Biochemist: The target is a bacterial cysteine-rich domain-containing protein.

Target sequence: MGEEKEKDLDQTSETKEVEATERAEKIEETASKLMEEKQIQSADSIDVLYYAGCTASYDINVKEVGINTLNILDTLGIKFGILGTEEKCCGSPFLRIGDYEFERLAEYNIRLFNSLNVKMLITACAGCYRTISVDYKKLGTLNMEVLHISQLLLRLIQEKKIELKHEILTKVTYHDPCHLGRHSNVYDTPRAILRAIPGLEFVEMDRIREFSRCCGAGGGFKAGFSDIQNRMAQERVKDAEKTGAERLVTSCPFCYQGLQIGINALKSKLKMTDLSELVALSIGIEGKN

Starting binder: MSYAEEILALLKALGDYLAELDFDDFSDEEWDAIEEIMEFADALYYYGGVSRESRERMIEAIQRMMDYFGDDLSDEARDIMEDLMEKLRR

Modelled complex:
């Protein structure tokens, strides 16, 4: 490979990096504007609380999913709000280690959420979804319905309140995130969405649902368990490669990150994709990223 | 070395052992136990300590892993798992 070919690759890489940086900056600007405009005031009446989750501040894909979802709600005239700077952690990390901080956070959040008298709480974080929808029930009663964003989107599609009108001509496979699948028993919702997208060729991996392999992202990453995590992610990526899919789809930001590591390590051609990205493309609002 | 650091070092040794295995031989139950152990390790790393209930759950997960692997465990892996369970009981 000559110097001119390397120079061309460098220029192409710089252009893609500039475009990715500009996309991320635009998403951050939009998220900040939504926070200012939609943060709940004490006198507001809202139907839907969007719970961003404790990890939302540093995952651009979680923010993008939220922005797309809230734009759909706004188009439908649904009154929604966010807690913004008043949002506290759902307590999931403390729950997993049995720390009393979980109970304190959960009781605070249950009281706060109930005081808003919303009909629905939605979140993009699979871990927060499990914790709020299942584990909070041990400590108190929530007076609203708790959904993962994918569940709300499927409901809206099925009620014909949104239309998946743009074809997406690609082959995809789906990875079941453990906190949404095995721990929350949500398997059919993402598949129903994928099957509703026009033009999409959806194929299953060999091991799915309750038999799915772990993506390697569930724990130990910060603890220095990178070797086993990389190996687990690579094995799952190999499962996806066997399908011939062009995109590996999931609906959890941690699985997204873990599978991306596996894709990079294997130098795989798979494009890591969040389920919400495909929905946004199909309804025509993705270009706002 | 603190209690958490001792447990994390043993968990890392276990993870290094598991990374060398042929993953095609792993059952769903073995994968589930590995995931639980890795989730526990991450939580211990972040918080530096764990409740007795969490330690008891981890002991049960390690025991399930030992049961599922059975005689296929090397002596080294079995020693690591037994040492882990002993330290978690303290």
């Amino acid at each position: 490979m000559g110097e001119e070919k390397e120079k061309d690759l460098d220029q192409t890489s710089e252009t893609k990096e500039v475009e990715a940086t500009e996309r991320a900056e635009k998403i951050e600007e939009t998220a900040s504007k939504l926070m200012e405009e939609k943060q709940i005031q004490s006198a507001d009446s809202i139907d839907v609380l969007y719970y961003a989750g404790c990890t939302a501040s540093y995952d651009i894909n979680v923010k993008e999913v939220g922005i797309n979802t809230l734009n759909i709600l706004d188009t439908l005239g649904i009154k929604f709000g966010i807690l913004g700077t008043e949002e506290k952690c759902c307590g999931s990390p403390f729950l997993r280690i049995g720390d009393y901080e979980f109970e304190r956070l959960a009781e605070y959040n249950i009281r706060l959420f109930n005081s808003l008298n919303v009909k629905m709480l939605i979140t993009a974080c699979a871990g927060c979804y499990r914790t709020i929808s299942v584990d909070y029930k041990k400590l108190g009663t929530l007076n609203m319905e708790v959904l993962h964003i994918s569940q709300l989107l499927l409901r809206l599609i099925q009620e014909k309140k949104i239309e998946l009108k743009h074809e997406i001509l690609t082959k995809v496979t789906y990875h079941d995130p453990c906190h949404l699948g095995r721990h929350s028993n949500v398997y059919d919702t993402p598949r129903a969405i994928l099957r509703a997208i026009p033009g999409l060729e959806f194929v299953e991996m060999d091991r799915i649902r309750e038999f799915s392999r772990c993506c390697g992202a569930g724990g130990g990453f910060k603890a220095g368990f990178s070797d086993i995590q990389n190996r687990m992610a690579q094995e799952r990526v190999k499962d996806a490669e066997k399908t011939g899919a062009e995109r590996l789809v999931t609906s959890c930001p941690f699985c997204y990150q873990g599978l991306q590591i596996g894709i990079n390590a294997l130098k795989s051609k798979l494009k890591m994709t969040d389920l919400s990205e495909l929905v946004a493309l199909s309804i025509g609002i993705e270009g706002k990223n | 070395m603190s209690y958490a650091e001792e447990i994390l070092a043993l968990l890392k040794a276990l993870g290094d052992y598991l990374a060398e295995l042929d993953f095609d031989d792993f059952s769903d139950e073995e994968w589930d136990a590995i995931e639980e152990i890795m989730e526990f390790a991450d939580a211990l790393y972040y918080y530096g300590g764990v409740s007795r209930e969490s330690r008891e759950r981890m002991i049960e997960a390690i025991q399930r892993m030992m049961d599922y692997f059975g005689d296929d465990l090397s002596d080294e892996a079995r020693d690591i798992m037994e040492d882990l369970m002993e330290k978690l009981r303290r």

Every structure and outcome we discuss is predicted, with no measurements involved.

Is the binder with L11F and D42N going to bind the target worse?

Structural biologist: No, about equally, by prediction. Binder F11 rests against target F225 as the leucine does. N42 still touches target G219 but lacks the aspartate's hydrogen bond to the G220 backbone. A new salt bridge from binder E39 to target R96 may compensate. The starting design remains the incumbent.

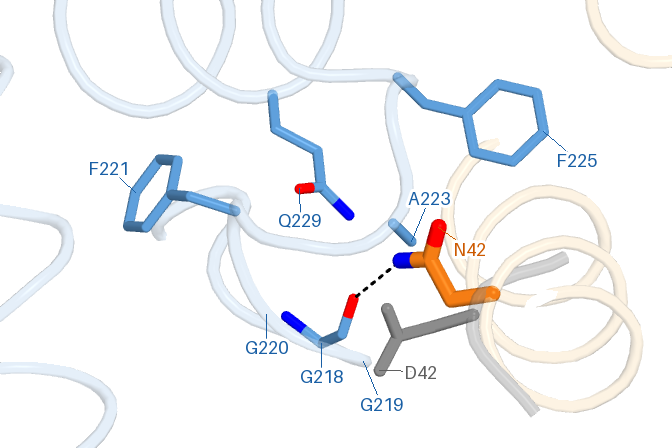
D42N is shown near target G219 and G220, with the old side chain gray, the new one orange and target residues blue. Here and below, any dashes link polar atoms that lie close in one sampled model; the discussion ignores those that don't recur across predictions.

Biochemist: In which direction do G15A and D42E shift affinity?

Structural biologist: Upward; predicted affinity rises, making this candidate the incumbent. Binder G15 only grazes target I228, whereas alanine's methyl group meets both F225 and I228. The longer E42 trades contacts with target G219 and G220 for a salt bridge to R96 and packing against F221. Either substitution could account for the gain.

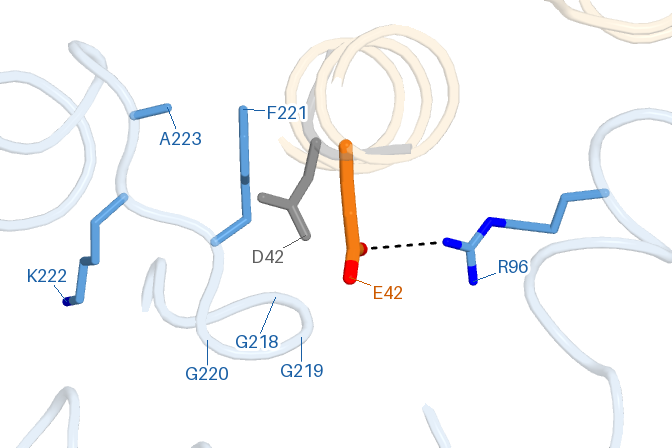
D42E is shown with target R96, G219, G220 and F221.

Biochemist: Do L11I and E35Y improve complementarity at the interface?

Structural biologist: No, modelled binding worsens, so the incumbent stays. Binder I11 keeps the contact with target F225. Y35 lies against target R213, C214 and M232 and hydrogen-bonds to the M232 backbone, but gives up the glutamate's salt bridge to R182. Added contacts need not mean a better fit.

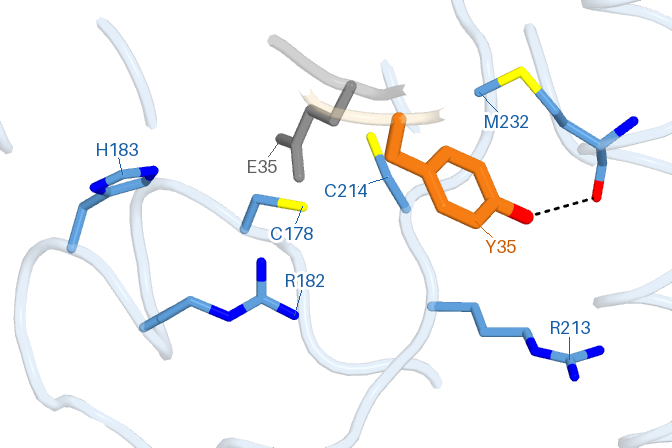
E35Y is shown with target R182, R213, C214 and M232.

Biochemist: Will the candidate with Y47V and G49R bind worse?

Structural biologist: No, it is predicted to bind far better and becomes the incumbent. At the end of the binder's second helix, V47 keeps the tyrosine's contacts with target P93 and I97 and adds F94 and D99. In the following loop, G49 hardly reaches target I97, while R49 forms a salt bridge with D99. Pairing charges beside a hydrophobic patch plausibly helps, though the substitutions' effects cannot be separated.

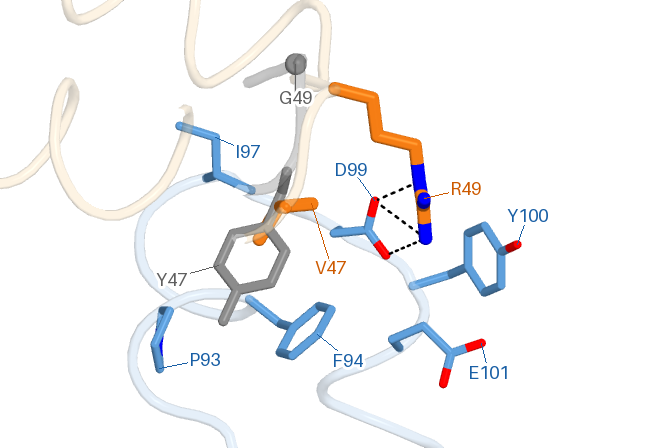
Y47V and G49R are shown with target P93, F94, I97 and D99.

Biochemist: Which way does affinity move with E20Y and I34L?

Structural biologist: Downward; computed affinity drops, and neither is kept. Binder position 20 only brushes target R231 either way, and L34 meets target I228 and M232 as isoleucine does. These contacts don't explain the loss.

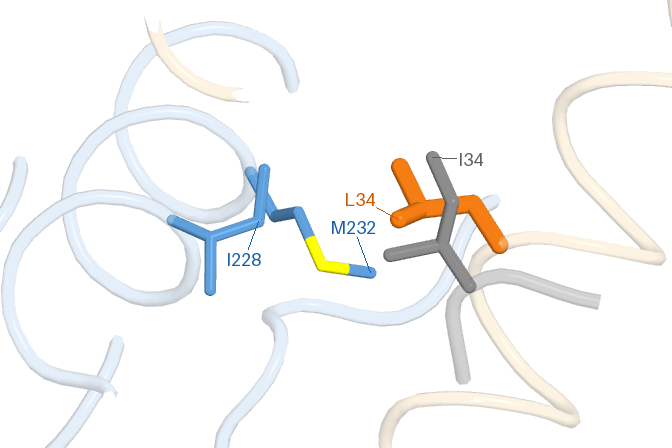
I34L is shown with target I228 and M232.

Biochemist: Do L11A, F23R and E35R make the surfaces fit better?

Structural biologist: No, predicted binding is far worse, and the incumbent stands. This candidate cannot be placed reliably on the target, so its contacts are unknown. In the incumbent, L11 touches target F225, F23 lies across target I228, R231, M232 and E235, and binder E35 pairs with target R182. Lost hydrophobic packing and repulsion between arginines are both plausible causes.

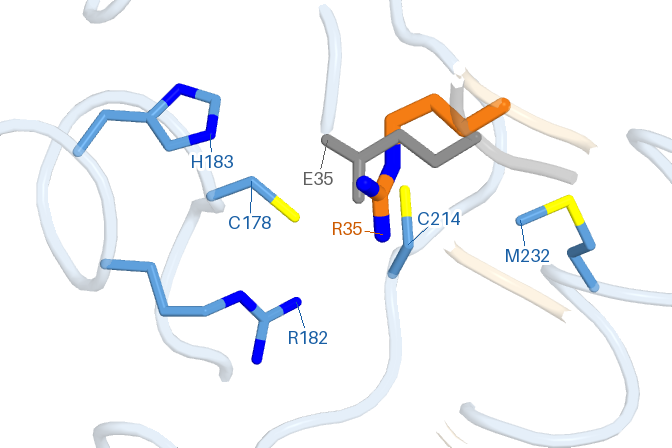
E35R is shown with target R182, C214 and M232.

Biochemist: Is binding going to be weaker with L18A and W31E?

Structural biologist: Yes, far weaker in the prediction, so both are dropped. Binder position 18 scarcely touches target I228 before or after. E31 keeps the hydrogen bond to the target's C214 backbone and gains a salt bridge to R213, but loses the tryptophan's packing against M232 and E235. Binder D28 also loses its own bridge to R213. Charge seems a poor replacement for the large ring, although L18A could also loosen the binder's core.

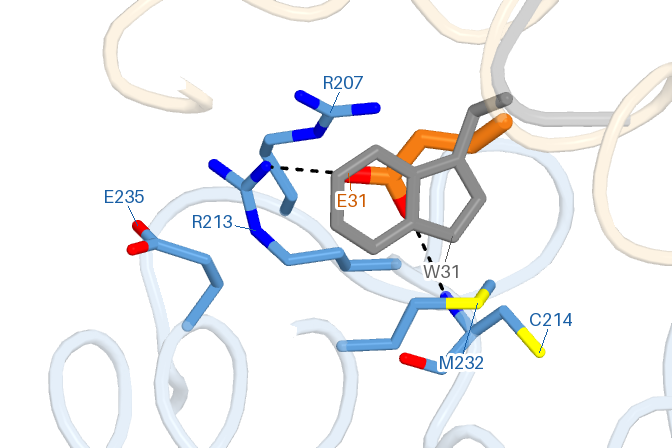
W31E is shown with target R213, C214, M232 and E235.

Biochemist: Predict how W31Y and L44M shift affinity.

Structural biologist: Downward; affinity is expected to fall, leaving the incumbent in place. Binder Y31 retains target R213 and M232 but loses E235 and the hydrogen bond to the C214 backbone. Binder position 44 stays at the fringe of target I97. That points to tryptophan's size and hydrogen bonding, without ruling out L44M.

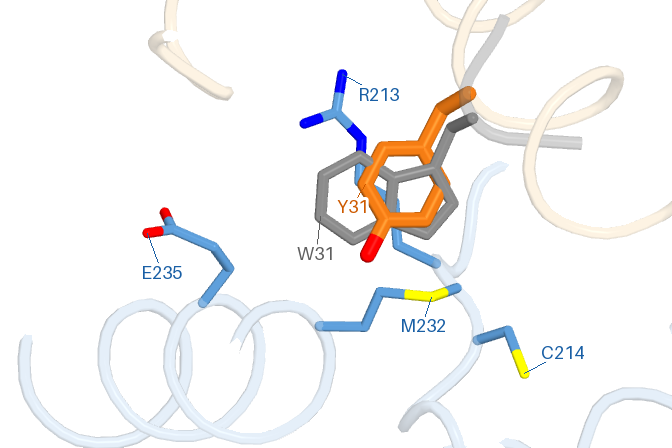
W31Y is shown with target R213, C214, M232 and E235.

Biochemist: Do E35V and S54G improve complementarity?

Structural biologist: Yes, modelled binding improves, and both carry forward. V35 still touches target C214 but forfeits the salt bridge to R182, while G54 loses serine's hydrogen bond to the target's I97 backbone. The benefit may be indirect: binder M38 gains packing against target G216 and M232, and binder E39 hydrogen-bonds to target H179.

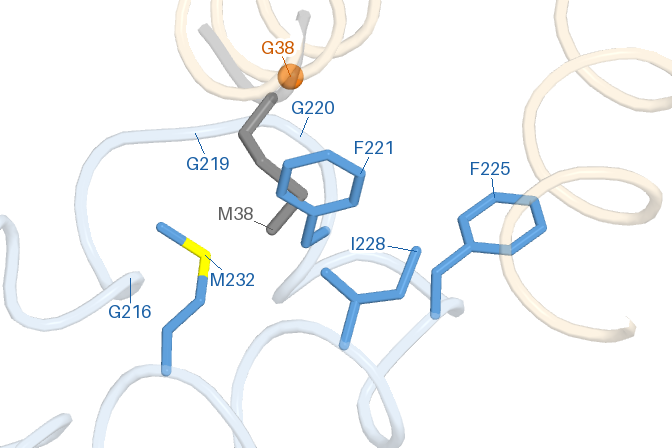
E35V is shown with target R182, C214 and M232.

Biochemist: Hold on; the candidate with L18S and M38G comes just before that one, so it is compared with the Y47V and G49R incumbent. Does it fit the target better?

Structural biologist: No, predicted binding is far worse, with no trustworthy bound arrangement, and neither substitution is kept. Binder L18 only skims target I228, but M38 nestles among G219, F225, I228 and Q229. Glycine removes that side chain and may destabilize the helix, while serine may weaken the core.

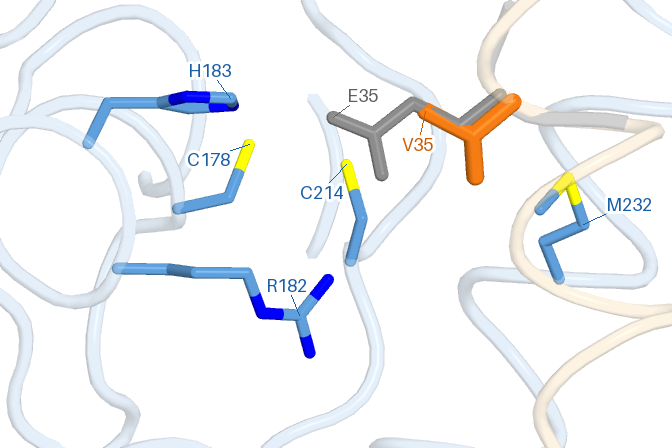
E35V is shown with target C178, R182, H183, C214 and M232.

Biochemist: Back on the incumbent with E35V and S54G, will D16F, F23Y and R57D weaken binding?

Structural biologist: No, predicted binding strengthens, and this candidate takes over. F16 makes no lasting contact but removes a negative charge near target D227, which may relieve repulsion. Y23 keeps target I228, R231 and M232 while losing E235. D57 gives up arginine's hydrogen bonds to the target backbone at L95 and R96. Binder I37 and M38 gain contact with target F225. No single substitution can take the credit.

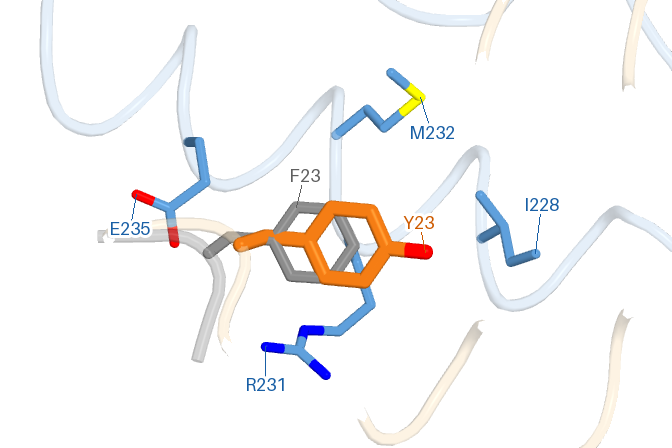
F23Y is shown with target I228, R231, M232 and E235.

Biochemist: In which direction do E36D and M38L move affinity?

Structural biologist: Downward, by prediction, so neither is retained. D36 gains a backbone hydrogen bond to target R96, where E36 has no stable contact. L38 keeps target F225 and I228 but loses G216, G219, Q229 and M232. Branched leucine probably cannot follow flexible methionine into this site.

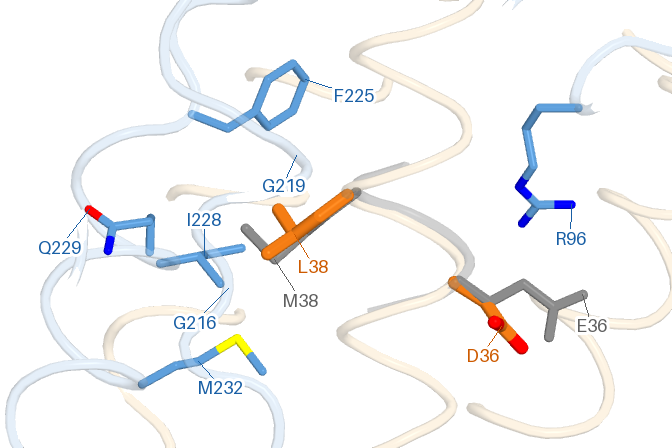
M38L and E36D are shown with target R96, G216, F225, I228 and M232.

Biochemist: Do V35E, M38L and S51G improve the fit?

Structural biologist: No, computed binding is far worse, and the incumbent holds. Binder E35 loses valine's contact with target M232 without recovering the bridge to R182. L38 reaches only target F225 and Q229. G51 has a backbone hydrogen bond with target I97 but loses serine's hold on G98. These losses may add up.

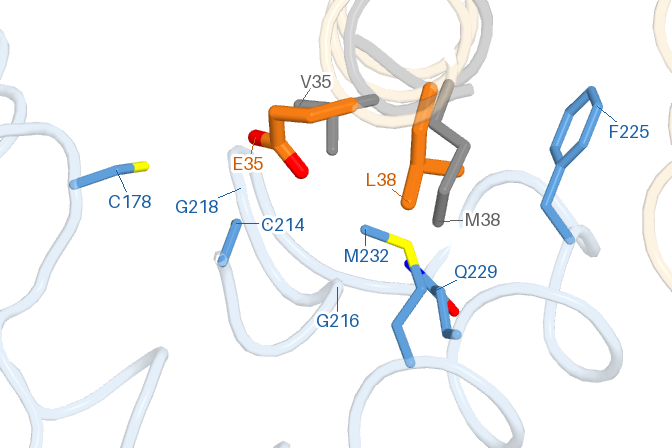
M38L and V35E are shown with target C214, F225, Q229 and M232.

Biochemist: Is the candidate with A15G, L18Y and D28K going to bind worse?

Structural biologist: Yes, far worse in the prediction, and it is set aside. G15 loses target F225, and K28 loses aspartate's salt bridges to target R207 and R213. Y18 leaves target I228 for M232 and a hydrogen bond to the C214 backbone. The binder shifts, perhaps to accommodate the ring, and its A19 and L21 lose their backbone hydrogen bonds to target R231.

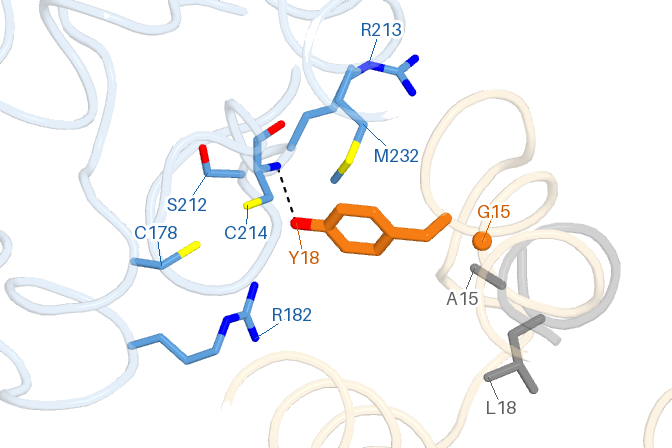
L18Y and A15G are shown near target R213, C214 and M232, with the old binder laid onto the new pose.

Biochemist: Which design is best overall?

Structural biologist: The one carrying G15A, D16F, F23Y, E35V, D42E, Y47V, G49R, S54G and R57D. It is predicted to bind far better than the start, with a confidently modelled interface.

Final binder: MSYAEEILALLKALAFYLAELDYDDFSDEEWDAIVEIMEFAEALYYVGRVSREGREDMIEAIQRMMDYFGDDLSDEARDIMEDLMEKLRR

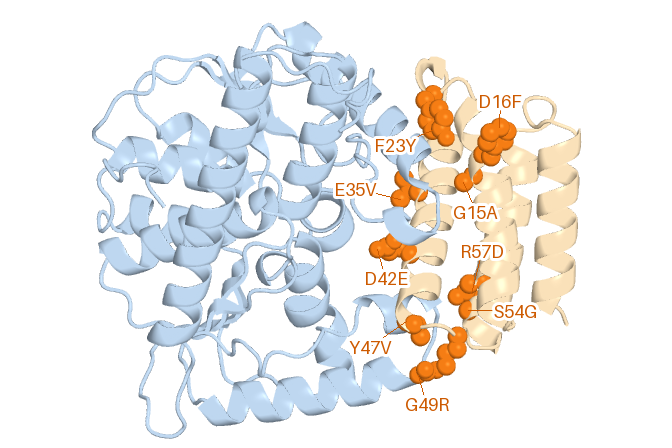
The whole final complex is shown with the target pale blue, the binder pale orange and side chains that differ from the start as orange spheres.

Biochemist: What does this target want from a binder?

Structural biologist: Since substitutions come in groups, preferences at single positions are inferences. The predictions favor hydrophobic cover for target F225, I228 and M232, supplied by flexible methionine at binder position 38, tryptophan at 31, an aromatic ring at 23 and alanine at 15. Valines at binder positions 35 and 47 suit target C214 and the P93, F94 and I97 patch, respectively.

Around these, they favor complementary charges: binder D28, D32 and E39 facing target arginines, and binder R49 facing target D99. Binder E42 and S51 add hydrogen bonds to the target backbone. They disfavor candidates that replace binder M38 or W31, put tyrosine at 18 or 35, or bring positive charge to 23, 28 or 35, near the target's arginines.